The target is a pyridoxamine 5'-phosphate oxidase family protein from Bacillota, possibly one domain of it: MNAEKCLQILREIKDVAFATVDESGKPQIRIIDIMLVDSEKLYFCTARGKSFYHQLMKGSNVAITGMNKDYQMIRLNGKAHKLDEQKVWIDRIFKENPSMNNVYPNDSRYVLEAFCIDNGEVEFF

The starting design is a 63-residue minibinder: QLVVKDKATPEIKKARAEAVKENRKEEAFLDENGRDNKSAKHKELKAPDDKAFRAFMALVDKQ

Backbone model:
């Protein structure tokens, strides 16, 4: 089992439990869609106005878990960071996830900012 | 860099396979709304339980 395969399992699940740490040091959690996986990196996005966005900007420590229909489970503990080329990455995310156009048509997609996880530990069960 | 810890021991793999097998019985037993499937083939099926899934999760929890 390698990192690319573990991240592809998360991508296939798509809707995963995603934990952050708020500014008070308390855990926060929600369902987040994994938008793409490439070169042992996991990509996702969130809107600038959401508490999730602010928590990511305040601290990099994140945790993800998910289980697929074959009961394969992934636990990721890692660090997330915001990507530099935002338009490029948001456009690629929408290309890889066309249903996003139903929710964020046209230029409304750019309220979202793209993030990446490429450092940490992944457990496979 | 992501470091992988493969915790799918032979015991976990075996218990997972049994849990998946029981879950496939449940999918055939119930329709898409969680009700009894009325197909003729379905009526011959025995309703599954969650014993295999609990055993699988107990092994995972030990890791």
């Amino acid at each position: 089992m390698n990192a690319e395969k573990c991240l592809q399992i998360l991508r296939e699940i798509k809707d995963v439990a995603f934990a952050t740490v708020d500014e008070s040091g308390k855990p926060q959690i929600r369902i987040i869609d994994i938008m793409l996986v490439d070169s042992e990196k996991l990509y996702f996005c969130t809107a600038r106005g959401k508490s999730f966005y602010h928590q990511l900007m305040k601290g990099s420590n994140v945790a993800i878990t998910g289980m697929n229909k074959d009961y394969q489970m992934i636990r990721l503990n890692g660090k997330a960071h915001k990507l530099d080329e935002q338009k490029v990455w948001i456009d690629r995310i929408f290309k890889e996830n066309p249903s996003m156009n139903n929710v964020y048509p046209n230029d409304s997609r750019y309220v979202l900012e793209a993030f990446c996880i490429d450092n940490g530990e992944v457990e496979f069960f | 860099q992501l470091v992988v810890k493969d915790k799918a021991t032979p015991e976990i793999k075996k218990a997972r396979a049994e849990a998946v097998k029981e879950n496939r019985k449940e999918e055939a037993f119930l329709d898409e709304n969680g009700r009894d499937n009325k197909s003729a083939k379905h009526k011959e099926l025995k309703a599954p339980d969650d014993k295999a899934f609990r055993a699988f999760m107990a092994l995972v929890d030990k890791q």

The site has two adjoining parts. The binder's N-terminal strand and the loop after it pair with the target's C-terminal strand through backbone hydrogen bonds, from D118 to F124. The binder's two helices cover a largely hydrophobic patch formed by the target's M67, Y71, M73 and F125, with D70 at its edge.

Nothing here has been tested at the bench: the structures and all effects on binding come from a model. Each mutant is made from the best design so far and compared with it.

## R16F

R16, in the binder's first helix, lies against the target's Y71 and Q72 and hydrogen-bonds to the backbone of F125. Phenylalanine in its place is predicted to be very harmful. The mutant cannot be placed reliably on the target, so its contacts are unknown. A plausible cause is that the ring has neither arginine's flexible reach nor its hydrogen-bond donors.

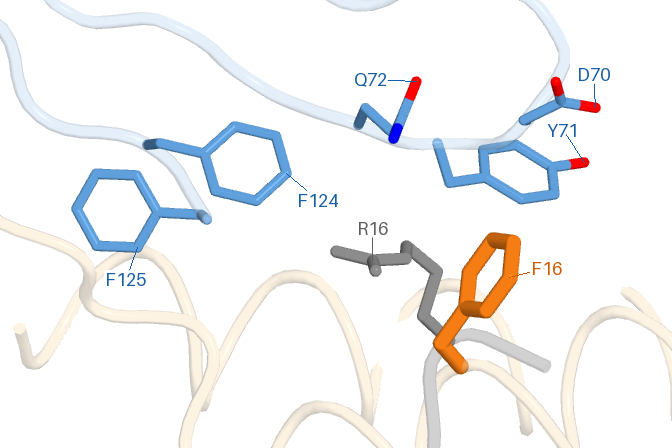
R16F near the target's Y71, Q72 and F125, with the old side chain in gray, the new one in orange and target residues in blue. Dashes in these pictures mark polar contacts in a single prediction; the discussion ignores those that don't recur across predictions.

## V3K

The binder's V3 pairs through its backbone with the target's G120 and V122. Lysine here is predicted to be harmless, with no gain either, so valine stays. K3 makes the same backbone bonds, although the binder's Q1 loses its bond to G120. This position probably tolerates the change because its main chain does the work.

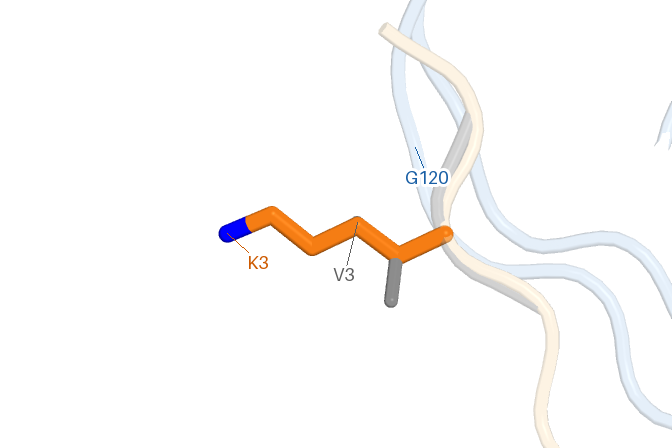
V3K beside the target's G120.

## F53M

F53, in the binder's second helix, rests on the target's M67 and Y71. Changing it to methionine is predicted to destabilize the complex, and the binding arrangement becomes uncertain. Methionine is also hydrophobic, but a thin, flexible chain may be a poor substitute for a broad ring.

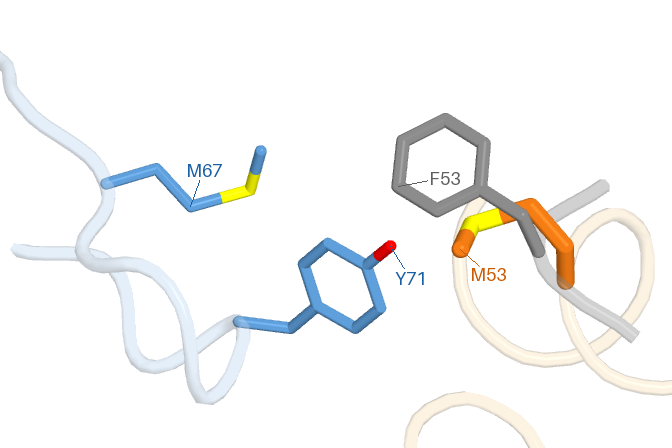
F53M with the target's M67 and Y71.

## K7Y

In the loop after the binder's strand, K7 touches the target's E123 and F125, forms a salt bridge with E123 and makes a backbone bond to F124. The tyrosine substitution is predicted to be harmful. No dependable structure of the complex emerges, but tyrosine cannot form the salt bridge, and that is a likely cost.

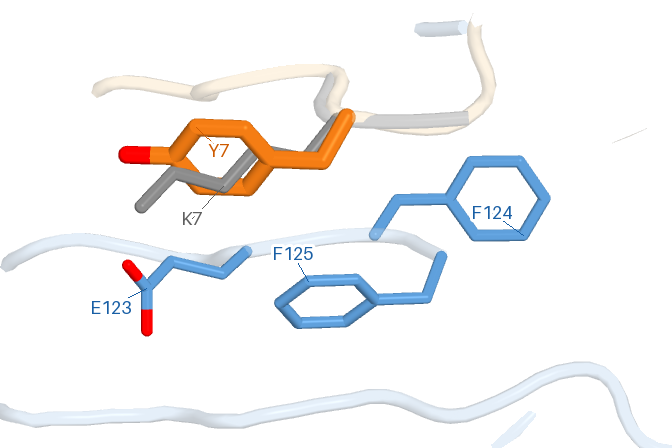
K7Y with the target's E123, F124 and F125.

## V60K

The binder's V60 sits in the second helix, against the target's M73 and F125. With lysine here, the prediction is a severely destabilized complex. The mutant's position on the target is unclear. The substitution presumably forces a charge between hydrophobic side chains, and the target's nearby R75 could add repulsion.

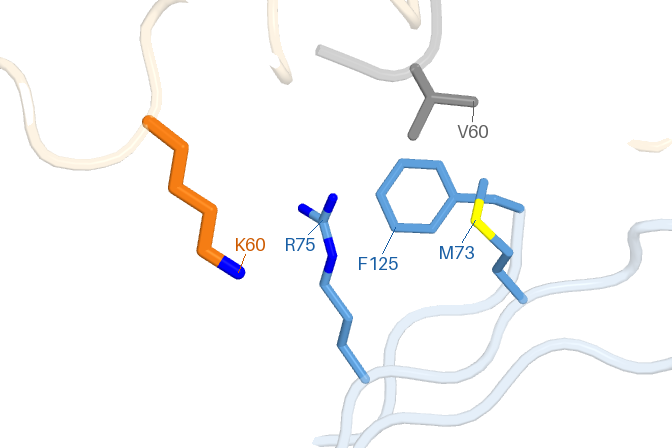
V60K, laid onto the earlier design's pose, with the target's M73, R75 and F125.

## R16K

Lysine replaces the binder's R16, which contacts the target's Y71 and Q72 and the backbone of F125. This is predicted to be harmful, and the model settles on no trustworthy arrangement. Since lysine keeps the charge and phenylalanine also loses ground, the position seems to need arginine's particular length and flat, hydrogen-bonding guanidinium group.

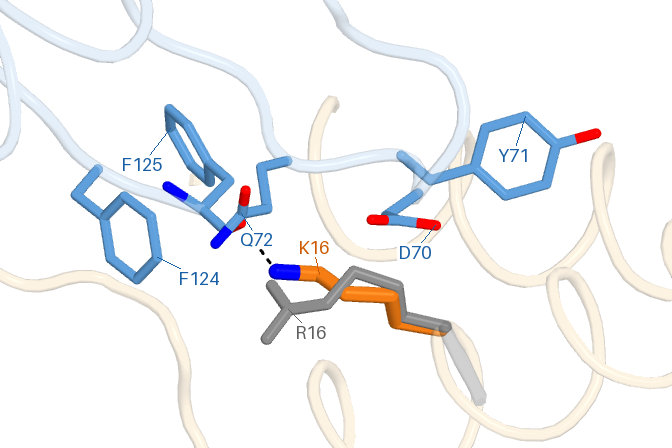
R16K near the target's Y71, Q72 and F125.

## L2T

L2, on the binder's strand, nestles among the target's L7, D118, N119, G120 and V122. Threonine is predicted to destabilize the complex. The new contacts cannot be read with confidence, but a shorter, partly polar side chain would probably fill this niche less well.

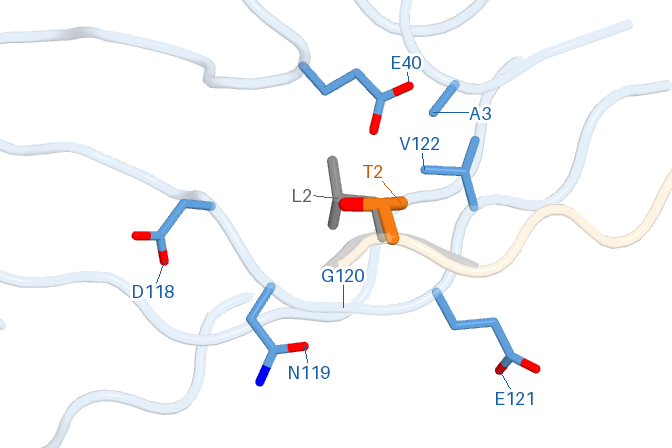
L2T with target residues including D118, N119, G120 and V122.

## V20I

The binder's V20, in the first helix, touches the target's D70 and Y71. Isoleucine adds just one carbon, and the substitution is predicted to be harmful. The mutant has no well-defined placement, so there are no contacts to explain the result. Space beside these target residues may simply be tight.

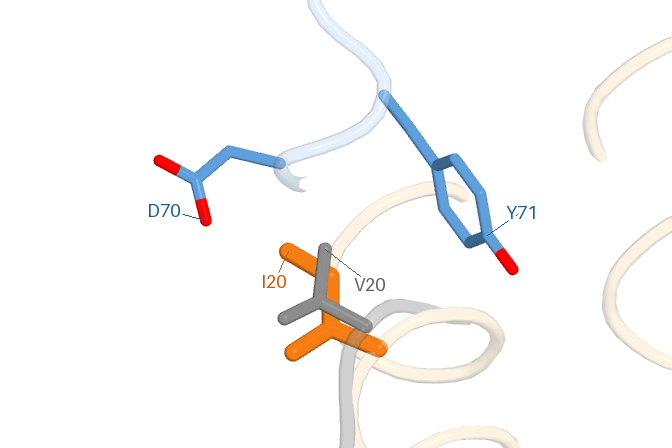
V20I with the target's D70 and Y71.

## N23L

One turn further along that helix, N23 lies against the target's Y71 and hydrogen-bonds to it. Leucine here is predicted to stabilize the complex, and this mutant becomes the best design so far. L23 gives up the hydrogen bond but stays against the ring. Elsewhere, the binder's R24 gains a bond to the backbone of the target's K69, and its V4 reaches the target's M1. A nonpolar surface may suit this side of Y71 better than an amide does.

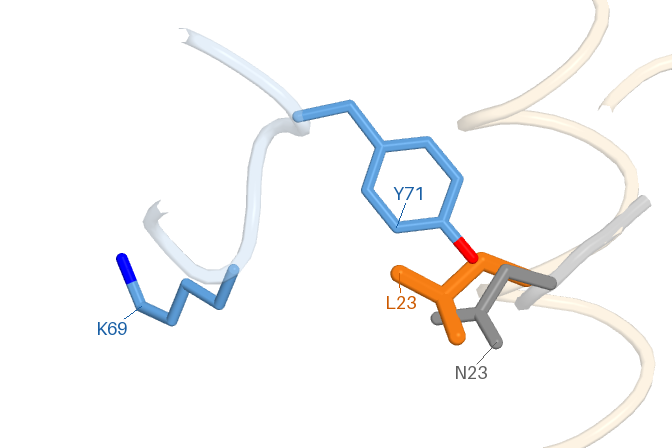
N23L with the target's K69 and Y71.

## E32K

E32, in the binder's first helix, has no lasting contact with the target. Reversing its charge with lysine is predicted to be helpful, and the substitution is carried forward with N23L. K32 makes no regular contact either, so the interface does not explain the gain. An effect on the binder's own fold or overall charge is possible.

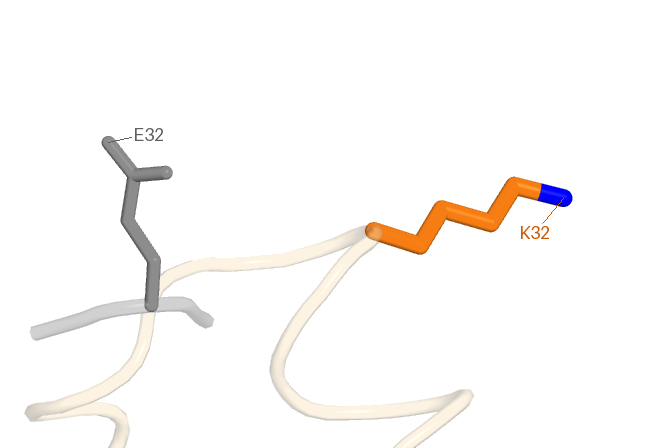
E32K, with the old binder laid onto the new pose and no target residue close enough to draw.

## L2N

Asparagine replaces the binder's L2, whose neighbors on the target are L7, V122 and D118 to G120. The change is predicted to be harmful. N2 of the binder touches the target's A3 and hydrogen-bonds to the backbones of E40 and G120, but no longer meets L7 or V122. The binder's Q1 also loses its bond to G120, and its V4 loses the target's M1 and N2. As with threonine, a polar group seems a poor trade for hydrophobic filling.

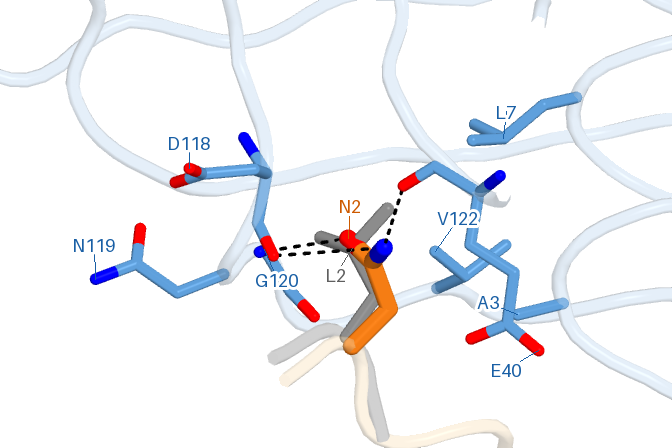
L2N with target residues including A3, L7, E40, G120 and V122.

## L2I

This mutant puts isoleucine in the same niche, where the binder's L2 spans the target's L7, V122 and D118 to G120. It is predicted to leave stability essentially unchanged, and leucine is retained. I2 keeps all those contacts except G120 and adds the target's A3, while the binder's V4 picks up V122. Taken with threonine and asparagine, this suggests that a sizable aliphatic side chain matters more than its exact branching.

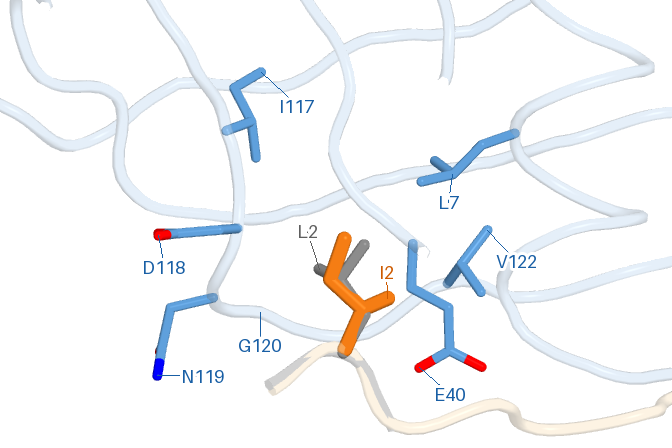
L2I with target residues including L7, D118, N119 and V122.

## F53I

Isoleucine takes the place of the binder's F53, which covers the target's M67 and Y71. The predicted result is a large loss of stability. I53 reaches only Y71, and the binder's M57 takes up contact with M67. Neither isoleucine nor methionine matches phenylalanine, so the ring's breadth probably counts. Isoleucine's short, branched shape may be especially unsuited to spanning both residues.

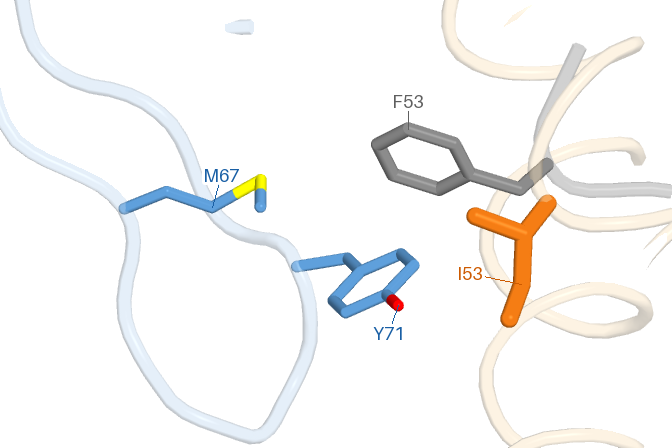
F53I with the target's M67 and Y71.

## K5R

K5, on the binder's strand, forms a salt bridge with the target's E121 and backbone bonds with V122 and F124. Arginine is predicted to be neither helpful nor harmful and is not adopted. R5 keeps the backbone bonds without the salt bridge, which suggests that strand pairing matters more here than that ion pair.

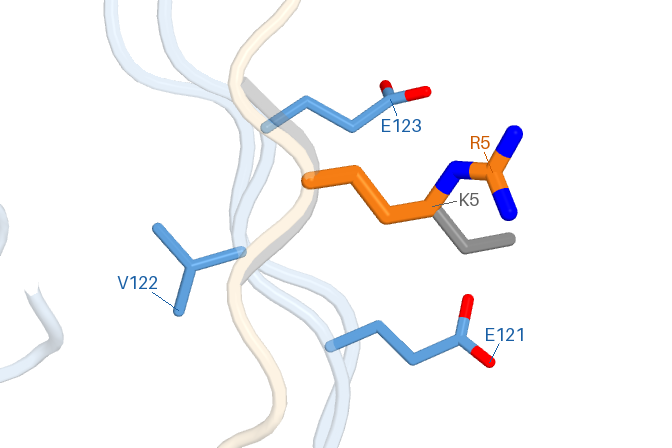
K5R with the target's E121, V122 and E123.

## A8W

The binder's loop residue A8 sits against the target's F124 and F125 and makes a backbone bond to F124. Tryptophan is predicted to destabilize the complex greatly. W8 touches M73 and F125 but loses the bond to F124. The binder's K7, K13 and R16 find new contacts, while its I12, A19 and V4 part from the target's F125, Y71 and M1, respectively. The large ring appears to wedge the surrounding interface out of position.

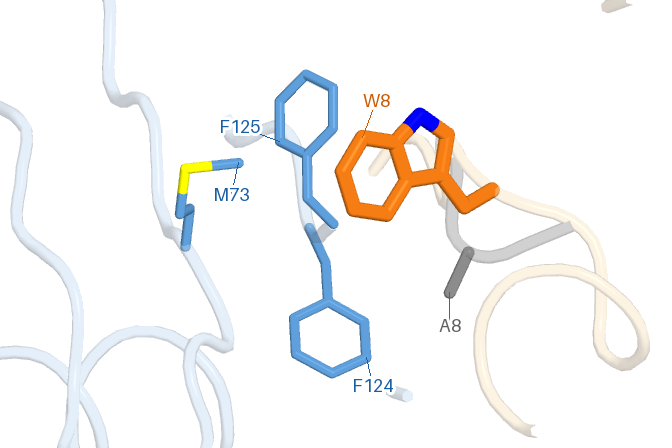
A8W with the target's M73, F124 and F125.

## F56R

F56, in the binder's second helix, bridges the target's Y71 and M73. Putting arginine there is predicted to be highly harmful. R56 still touches Y71 and hydrogen-bonds to its backbone, and the binder's R16 gains contact with D70, but position 56 no longer meets M73. One new bond probably cannot pay for losing a ring and placing a charge in the hydrophobic patch.

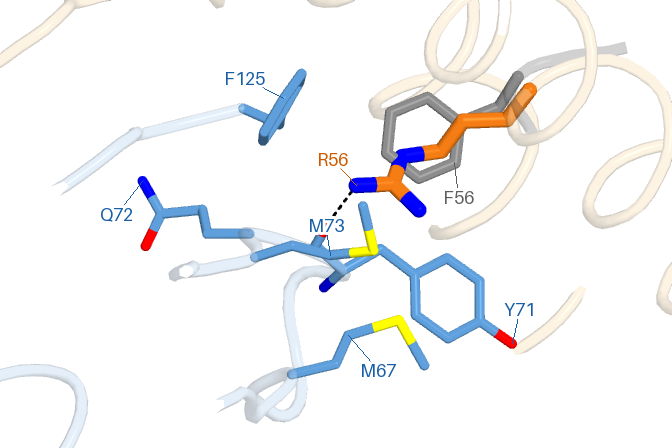
F56R with target residues including Y71, M73 and F125.

## D49H

D49, in the binder's second helix, only grazes the target's Y71. Histidine is predicted to stabilize the complex, so it joins N23L and E32K in the best design so far. H49 forms a hydrogen bond to Y71. Its ring likely reaches the tyrosine more readily than aspartate does, supplying a polar partner like the one given up at position 23.

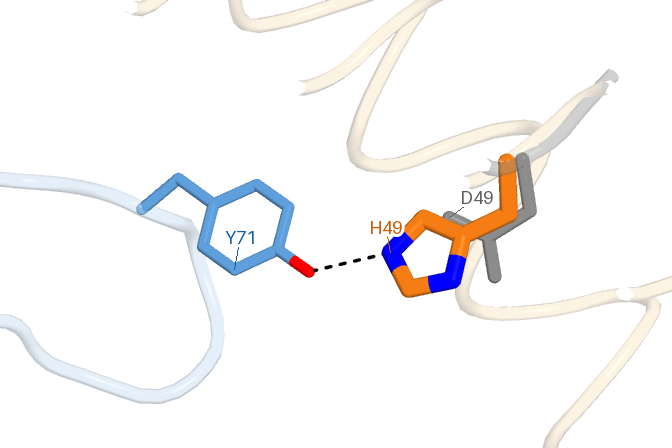
D49H with the target's Y71.

## L23P

Proline replaces the binder's L23, which leans on the target's Y71 from the first helix. The complex is predicted to be strongly destabilized. P23 hardly reaches Y71, and the binder's R24 loses its bond to the backbone of K69, although K5 sits closer against the target's E121. Proline lacks the backbone NH that both asparagine and leucine supply, so it probably distorts the helix as well as uncovering the ring.

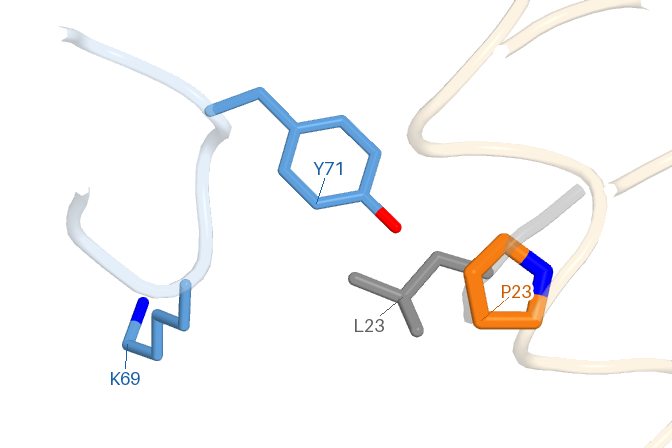
L23P with the target's K69 and Y71.

## Q1L

Q1 begins the binder's strand, with backbone bonds to the target's D118 and G120. The leucine substitution is predicted to be harmless but no improvement, and glutamine remains. L1 preserves both bonds, so the side chain seems to matter little, much as at position 3.

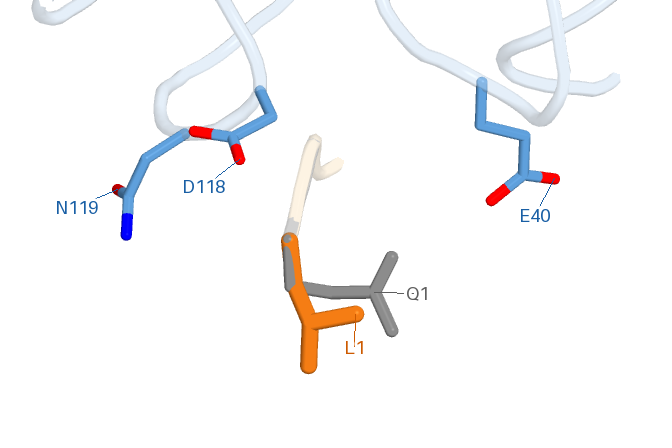
Q1L near the target's E40, D118 and N119.

## The resulting design

The best design overall carries N23L, E32K and D49H: QLVVKDKATPEIKKARAEAVKELRKEEAFLDKNGRDNKSAKHKELKAPHDKAFRAFMALVDKQ

It is predicted to form a much more stable complex than the starting design, and its interface is modelled with confidence. The strand pairing is preserved, while the target's Y71 now has the binder's L23 against it and H49 as a hydrogen-bond partner.

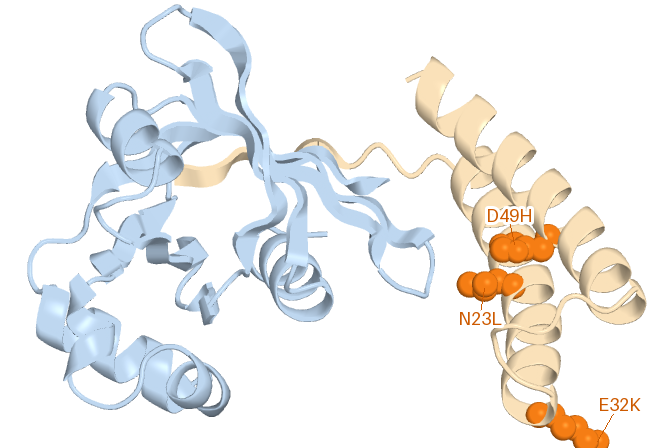
The whole final complex, with the target in pale blue, the binder in pale orange and the side chains that differ from the start as orange spheres.

## What the target wants

The predictions favor a binder that pairs with the target's strand from D118 to F124 and covers the neighboring hydrophobic patch. Binder positions 1, 3 and 5 seem to act mainly through their backbones, and each tolerates the substitution tried. Position 2 does best with leucine or isoleucine beside the target's L7 and V122. In the loop, the predictions prefer lysine at 7, opposite the target's E123, and a small residue at 8.

Around the target's Y71, the favored binder residues are arginine at 16, valine at 20, leucine at 23 and histidine at 49. Phenylalanines at 53 and 56 and valine at 60 complete the cover over the target's M67, M73 and F125. Lysine at binder position 32 is also favored, for reasons the contacts do not reveal.

The predictions argue against polar residues at binder position 2, positive charges at 56 or 60, extra bulk at 8 or 20, and proline at 23. Even replacements that look conservative, such as lysine for R16 or another hydrophobic residue for F53, are predicted to weaken binding.